Mutations in a nanobody directed at a putative pterin-4-alpha-carbinolamine dehydratase

The target, a putative pterin-4-alpha-carbinolamine dehydratase: MSGILAPEELTEALKRLPGWSGDGEGIERTAELPGFATAIAVVDRVAAIAEQLDHHPDIDIRWRTLTFRCSTHSAGGVTARDLDLAARIEEVLAGVS

The starting nanobody, numbered sequentially along its chain: EVQLVESGGGTVQPGGSLRLSCEVSGTSVSENIMGWDRQAPGKQRELVATITGERVRSYADSVKGRFAISRDKDKNTVYLEMNNLKPEDTAVYYCDVLELLLESGPIAFSWGQGTQVTVSS

Structure prediction before any mutation:
């Protein structure tokens, strides 16, 4: 359970990550991109980041709509690593709009 | 130790402008989520603006279109540009940082001492 955010900590953190929602078991973000090719490009950029961090999201691809889900399974919940990954995903999404 | 020092507050008439600065030491303004909060007398602290990474900014509805958050990586400083100020913007403004620690453990929130902004005729 080490590193798992308390509910109040997660609430405050999610205020700083608008578009992200969830609870102590996982956080998620859904985004609709201009097209399928753009969606795949976003996935590729996120994949490179995830490899650098050695921390990976679940990714659901439905045509041009992406859902990212982040959790730290080794800790049994959401940790600061999930917040860091979420912030980086937001930077990627901002770069294609 | 992380320290945040706000400056630039003052008294201004409605419709006026102010620019707040937050000098940060002990951590990087570019590696963390930076924000501005405010607390008016008798009210709870309210998050008004955040900046993450290179391009991501968000604002409370009450200030959207009037406030702009930015940063200067070379000076390790965060700014809040406040335009078209209203009496309801009167508050102590705090710079904050959410440190994203890559090791397991709790996240770290730090706040500065605040700078007073007063909007009155």
């Amino acid at each position: 359970m080490s590193g798992i955010l308390a509910p109040e900590e997660l609430t405050e953190a999610l205020k700083r990550l608008p578009g992200w929602s969830g609870d102590g078991e996982g956080i998620e973000r859904t985004a609709e991109l201009p097209g399928f090719a753009t969606a795949i490009a976003v996935v590729d950029r996120v994949a490179a980041i995830a490899e650098q961090l050695d921390h990976h999201p679940d990714i659901d691809i439905r045509w041009r709509t992406l859902t990212f889900r982040c959790s730290t399974h080794s800790a049994g919940g959401v940790t600061a690593r999930d917040l860091d990954l979420a912030a980086r995903i937001e930077e990627v999404l901002a770069g294609v709009s | 130790e992380v320290q945040l020092v706000e400056s630039g507050g003052g008294t201004v008439q409605p419709g006026g402008s102010l620019r707040l600065s937050c000098e940060v030491s002990g951590t990087s303004v570019s590696e963390n989520i930076m924000g501005w909060d405010r607390q008016a007398p008798g009210k709870q602290r309210e998050l008004v603006a955040t900046i993450t990474g290179e391009r991501v900014r968000s604002y409370a509805d009450s200030v959207k279109g009037r406030f702009a958050i930015s940063r200067d990586k070379d000076k390790n400083t965060v700014y809040l540009e406040m335009n078209n100020l209203k009496p309801e913007d009167t508050a102590v403004y705090y710079c904050d940082v959410l440190e994203l620690l890559l090791e397991s453990g709790p996240i770290a929130f730090s706040w500065g001492q605040g700078t007073q902004v007063t909007v009155s005729s």

All structures and binding effects described here come from computational prediction, not from laboratory measurement.

1. The predicted affinity conferred by Leu100→Lys + Leu101→Trp, both in the nanobody's CDR3, trails that of the starting design by a wide margin. Leu100 originally rests against target Leu83 and Asp84, while Leu101 only grazes target Ala80. The variant has no reliable binding geometry. Burying a charge beside target Leu83 or accommodating a bulky indole could be costly, but the two effects cannot be separated. The starting sequence remains the working design.

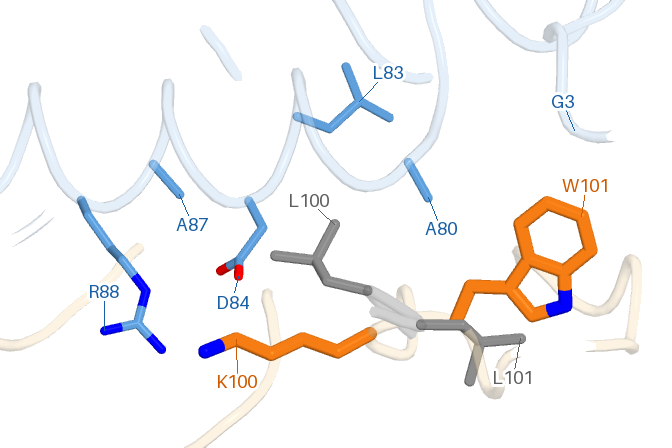
Leu100→Lys + Leu101→Trp overlaid on the earlier pose near target Ala80, Leu83 and Asp84, with old side chains gray, new ones orange and target residues blue. Throughout, dashed lines are the polar contacts of just the one model drawn; the description keeps to bonds found in a majority of the models.

2. The Ser104→Thr variant should bind the target about as well as the working design. Serine and threonine at this CDR3 position both merely brush target Gly3, so the added methyl group appears to find little use. Serine stays.

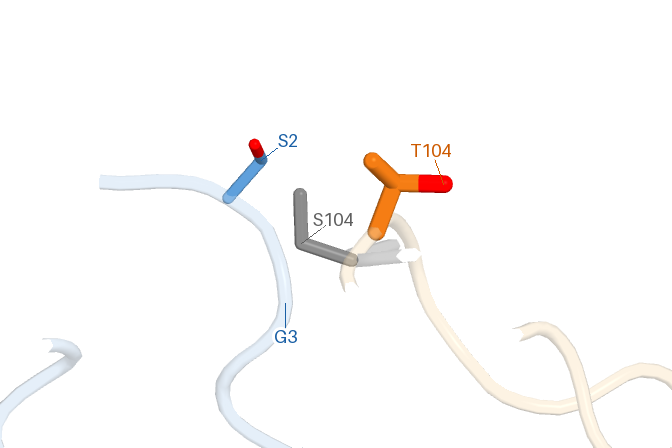
Ser104→Thr beside target Ser2 and Gly3.

3. Thr52→Ser, in CDR2, is likely an improvement. Threonine lies against target Ala87, whereas serine gives up that contact and only skims target Glu91. The contacts do not explain the gain, although removing a branched side chain may let the loop settle more comfortably. Ser52 enters the working design.

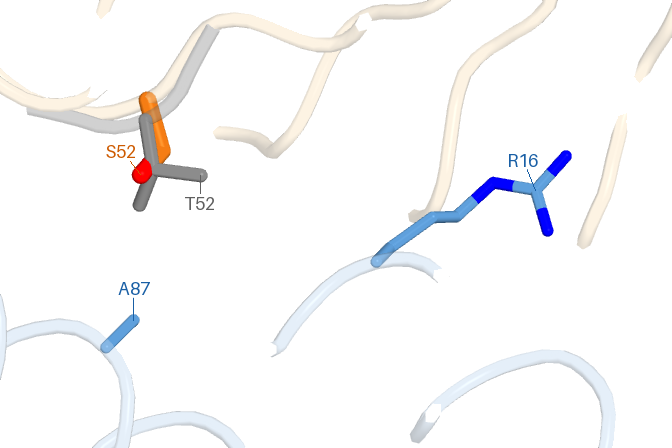
Thr52→Ser with target Arg16 and Ala87.

4. Ile107→Leu likely leaves complex formation essentially unaffected. In CDR3, isoleucine sits against a largely nonpolar patch formed by target Leu5, Ala80 and Leu83, together with Glu9. Leucine keeps only a light touch on Glu9. That this costs so little suggests that filling the patch is not essential in the present loop. The mutation is not retained.

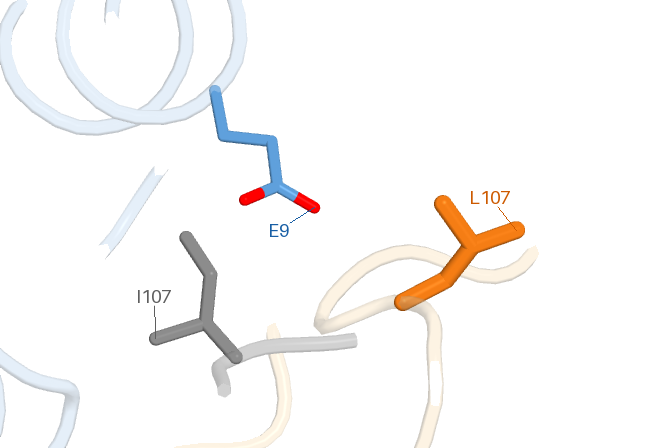
Ile107→Leu near target Glu9, with the old binder overlaid on the new pose.

5. The affinity computed for Val56→Lys + Phe109→Arg falls far below that of the working design. Val56 in CDR2 ordinarily leans on target Glu90, and Phe109 in CDR3 on target Glu12 and Arg16. Although each new positive charge has an acidic neighbor available, no dependable complex emerges. Replacing an aromatic ring with arginine next to target Arg16 could introduce repulsion, but Lys56 may be equally responsible. Both are discarded.

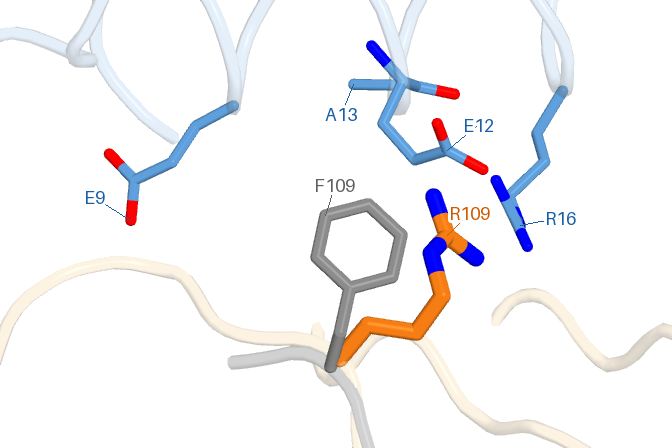
Phe109→Arg overlaid on the earlier pose among target Glu9, Glu12, Ala13 and Arg16.

6. The Val56→Leu + Leu100→Val variant should bind the target much less tightly than the working design. The model cannot place it with confidence, so nothing can be said of what replaces the contacts of Val56 with target Glu90 and of Leu100 with target Leu83 and Asp84. Both mutations preserve hydrophobic character, which suggests that length or branching matters at one or both sites. Neither is kept.

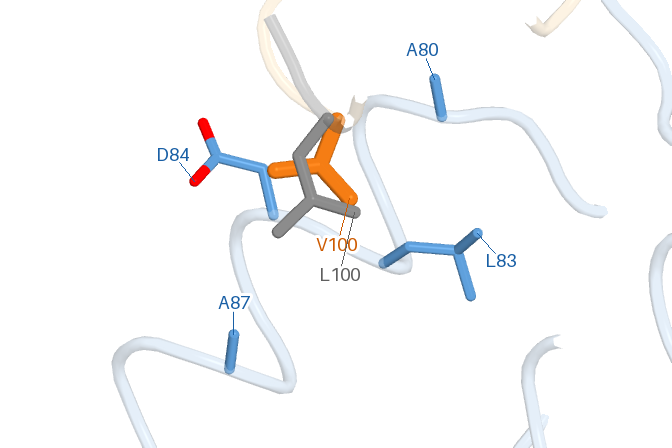
Leu100→Val with target Ala80, Leu83, Asp84 and Ala87.

7. Glu54→Tyr, in CDR2, is likely a major setback. Glu54 hydrogen-bonds through its backbone to target Glu91, and with tyrosine the nanobody's placement becomes uncertain. Tyrosine could in principle make the same backbone bond, so the contact alone does not account for the loss; the large ring may disturb the loop that presents it. Glu54 remains.

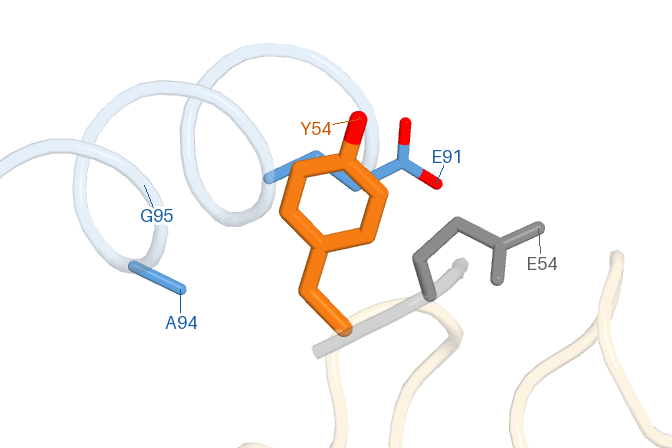
Glu54→Tyr near target Glu91, Ala94 and Gly95.

8. Ile107→Thr likely favors complex formation. The smaller, more polar threonine leaves the patch around target Leu5, Ala80 and Leu83 and only grazes target Glu9, but other CDR3 residues gain contacts. Leu98 reaches target Leu83, the backbone of Ala108 hydrogen-bonds to target Glu9, and Phe109 also settles against Glu9. Since leucine left the same patch without benefit, the gain plausibly comes from this reseating of the loop. Thr107 joins Ser52 in the working design.

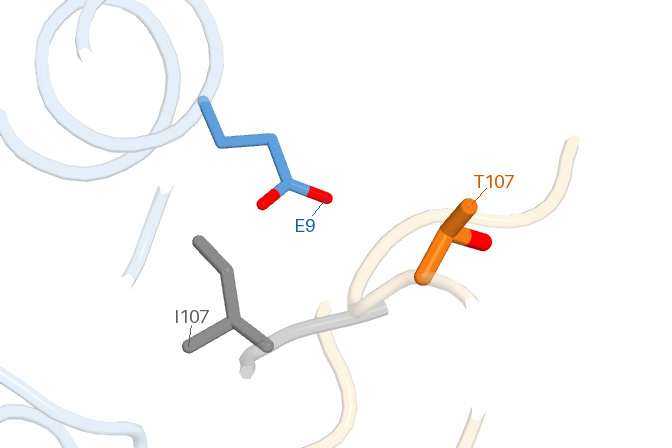
Ile107→Thr beside target Glu9, with the old binder overlaid on the new pose.

9. The predicted affinity conferred by Ser28→Asp + Thr107→Ile trails that of the working design. Position 28, in CDR1, makes no lasting contact with the target as either residue. Isoleucine returns to target Leu5, Ala80 and Leu83, while the contacts just gained by Leu98, Ala108 and Phe109 disappear. Undoing the previous round could be enough to explain the decline, though an indirect effect of Asp28 cannot be excluded. The working design keeps Ser28 and Thr107.

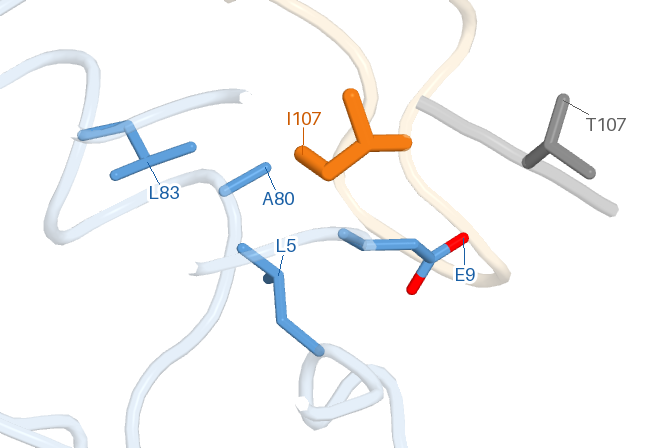
Thr107→Ile with target Leu5, Glu9, Ala80 and Leu83.

10. The Thr50→Glu variant should bind the target far less tightly than the working design. Thr50 in CDR2 lies against target Arg16, and the glutamate variant yields no credible bound arrangement. An acid might seem a natural partner for arginine, but Arg16 already forms salt bridges with the nanobody's Asp37 and Asp96. A further, longer carboxylate side chain probably crowds the site and concentrates too much negative charge. Threonine is retained.

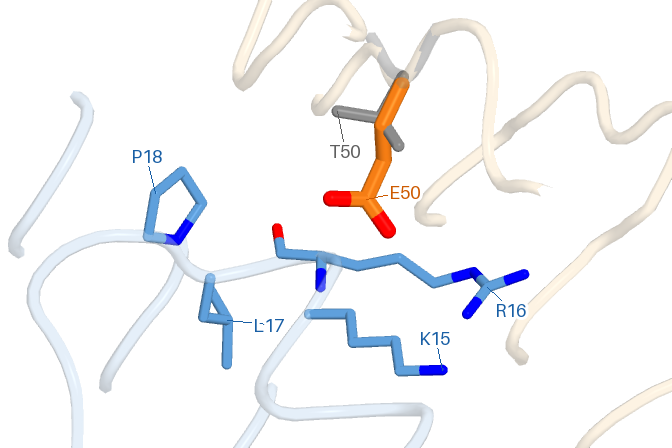
Thr50→Glu overlaid on the earlier pose near target Lys15, Arg16, Leu17 and Pro18.

11. Pro106→Ser + Thr107→Ile, both in CDR3, is likely an improvement. Proline makes no persistent contact, whereas serine lightly touches target Gly3, Leu5 and Ala80, and isoleucine again covers target Leu5, Glu9, Ala80 and Leu83. The extra contacts that Thr107 brought to Leu98, Ala108 and Phe109 are lost. In exchange, Leu102 comes to rest on target Ala80 and Asp84, and Gly105 forms a main-chain hydrogen bond with Ala80. This variant differs from the round 3 design only by Ser106, so removing proline's backbone constraint plausibly lets the loop tip approach the target while isoleucine holds its patch. Both mutations are carried forward.

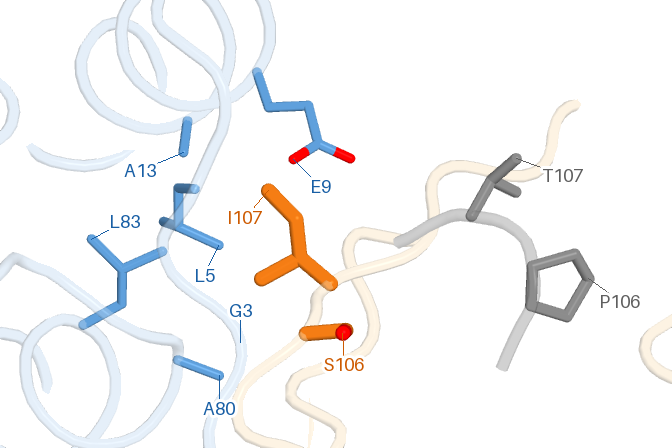
Pro106→Ser + Thr107→Ile near target Gly3, Leu5, Glu9, Ala80 and Leu83, with the old binder overlaid on the new pose.

12. Leu100→Ile likely leaves complex formation little changed. Isoleucine keeps leucine's contacts with target Leu83 and Asp84 and adds target Ala80, but the main-chain bond from the nanobody's Gly105 to Ala80 is lost. The gain and loss may offset each other, and the site appears to accept either isomer. Leu100 stays.

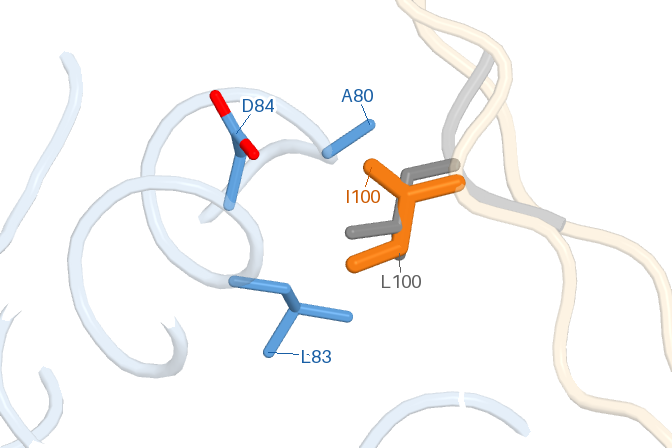
Leu100→Ile against target Ala80, Leu83 and Asp84.

13. The affinity computed for Ser104→Thr, now in the reseated loop, roughly equals that of the working design. Ser104 at this stage makes a main-chain hydrogen bond with target Gly3, while threonine only brushes target Ser2 and Gly3. Losing the bond without a clear penalty suggests that this contact near the target's amino terminus contributes little. Serine is again kept.

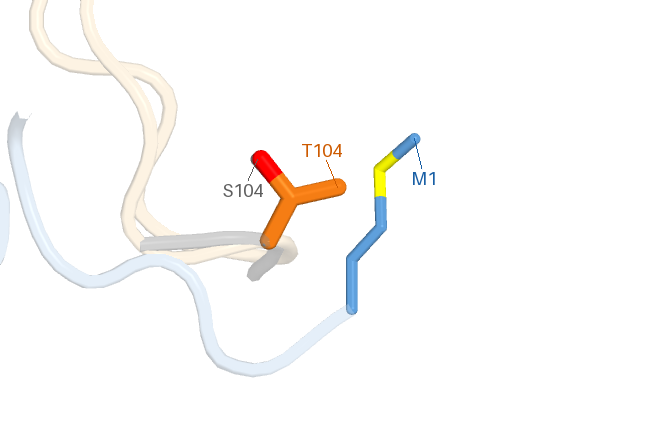
Ser104→Thr near target Met1.

14. The Gly105→Arg variant should bind the target about as well as the working design. Arginine preserves this CDR3 position's main-chain bond with target Ala80, adds a hydrogen bond to target Ser74, and lies along target Thr79 and Arg81. It also brings its positive charge close to that of Arg81, which may cancel the benefit of the added contacts. The mutation is not adopted.

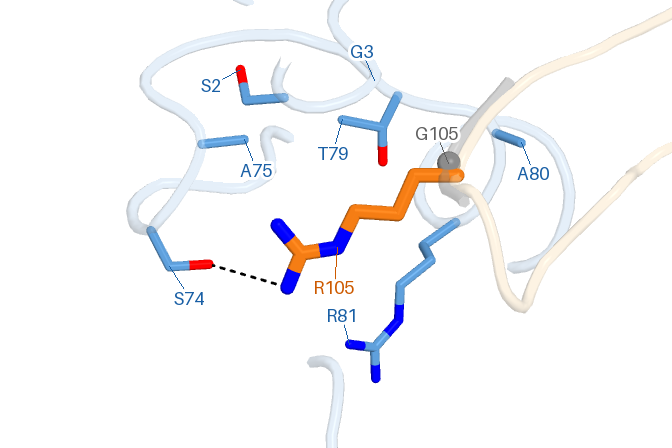
Gly105→Arg among target Ser74, Thr79, Ala80 and Arg81.

15. Arg55→Gln, in CDR2, is likely a wash. Arginine forms a salt bridge with target Glu91, hydrogen-bonds to that residue's backbone, and rests on target Glu91, Ala94 and Gly95. Glutamine retains the hydrogen bond from its own backbone to Glu91 and still lies against Glu91 and Ala94. The charge pair therefore seems dispensable, as solvent-exposed salt bridges often are. Arg55 remains in the working design.

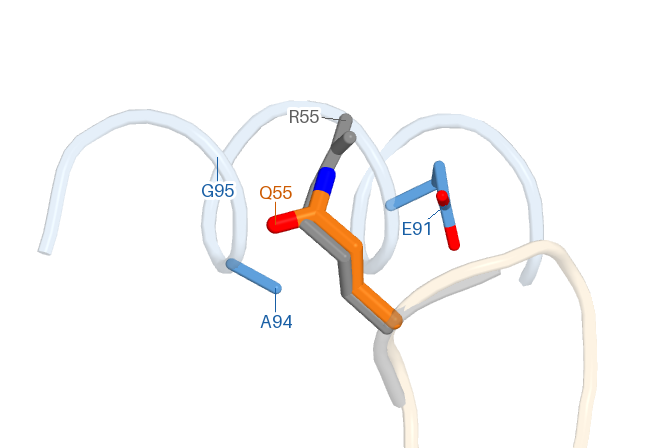
Arg55→Gln beside target Glu91, Ala94 and Gly95.

16. Leu102→Glu, in CDR3, likely disfavors complex formation. Leucine covers target Ala80, Arg81 and Asp84, whereas glutamate keeps contact only with Asp84, placing like charges together instead of pairing with Arg81. Lost nonpolar packing and repulsion probably both contribute, and the mutation is dropped.

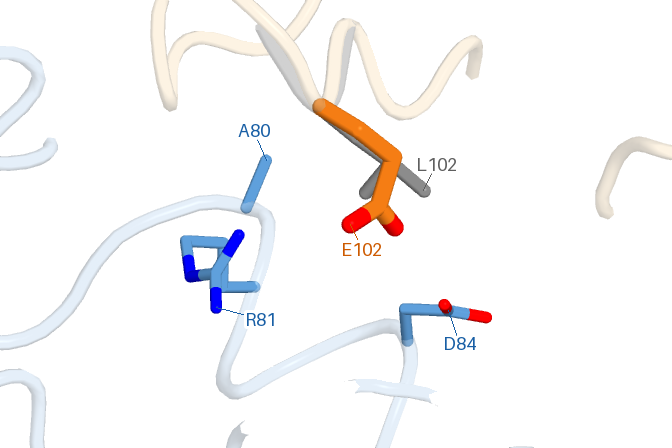
Leu102→Glu with target Ala80, Arg81 and Asp84.

The best design overall is that of round 11. It differs from the start by Thr52→Ser + Pro106→Ser, has a confidently modelled interface, and is predicted to bind far better.

Its sequence is: EVQLVESGGGTVQPGGSLRLSCEVSGTSVSENIMGWDRQAPGKQRELVATISGERVRSYADSVKGRFAISRDKDKNTVYLEMNNLKPEDTAVYYCDVLELLLESGSIAFSWGQGTQVTVSS

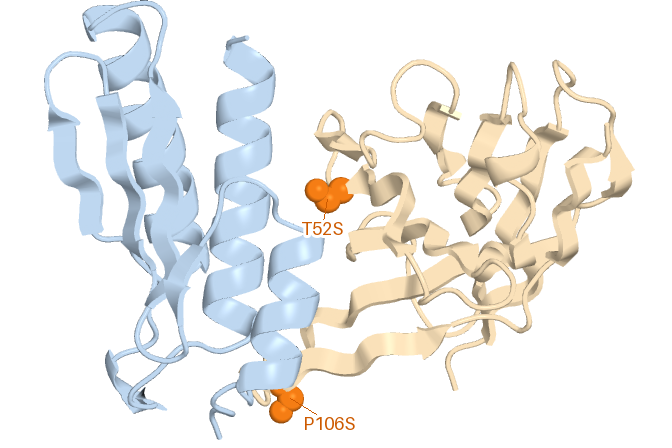
The final complex, with the target pale blue, the binder pale orange and side chains that differ from the start shown as orange spheres.

The predictions favor a binder that surrounds target Arg16 with the acids Asp37 and Asp96 and the uncharged side chains of Ile33, Leu47, Thr50, Leu98 and Phe109, although of these only positions 50 and 109 were varied. Along target Ala80 to Asp84, they favor nonpolar CDR3 residues: leucine or isoleucine at 100 and leucine at 102. Serine in place of proline at 106 accompanies closer contact by the loop tip, with Ile107 on the patch at target Leu5, Ala80 and Leu83; when proline is present, threonine is preferred at 107. In CDR2, the predictions favor a small serine at 52 and backbone hydrogen bonds from positions 54 and 55 to target Glu91, with no evident need for a positive charge at 55. Binder positions 104 and 105 tolerate the substitutions tried but gain nothing from them.

The predictions argue against glutamate at binder position 50 or 102 and against tyrosine at 54. The paired mutations involving positions 56, 100, 101 and 109 also warrant caution, although their individual effects remain unresolved. Throughout, a nearby opposite charge on the target is not enough to make a charged side chain favorable in the model.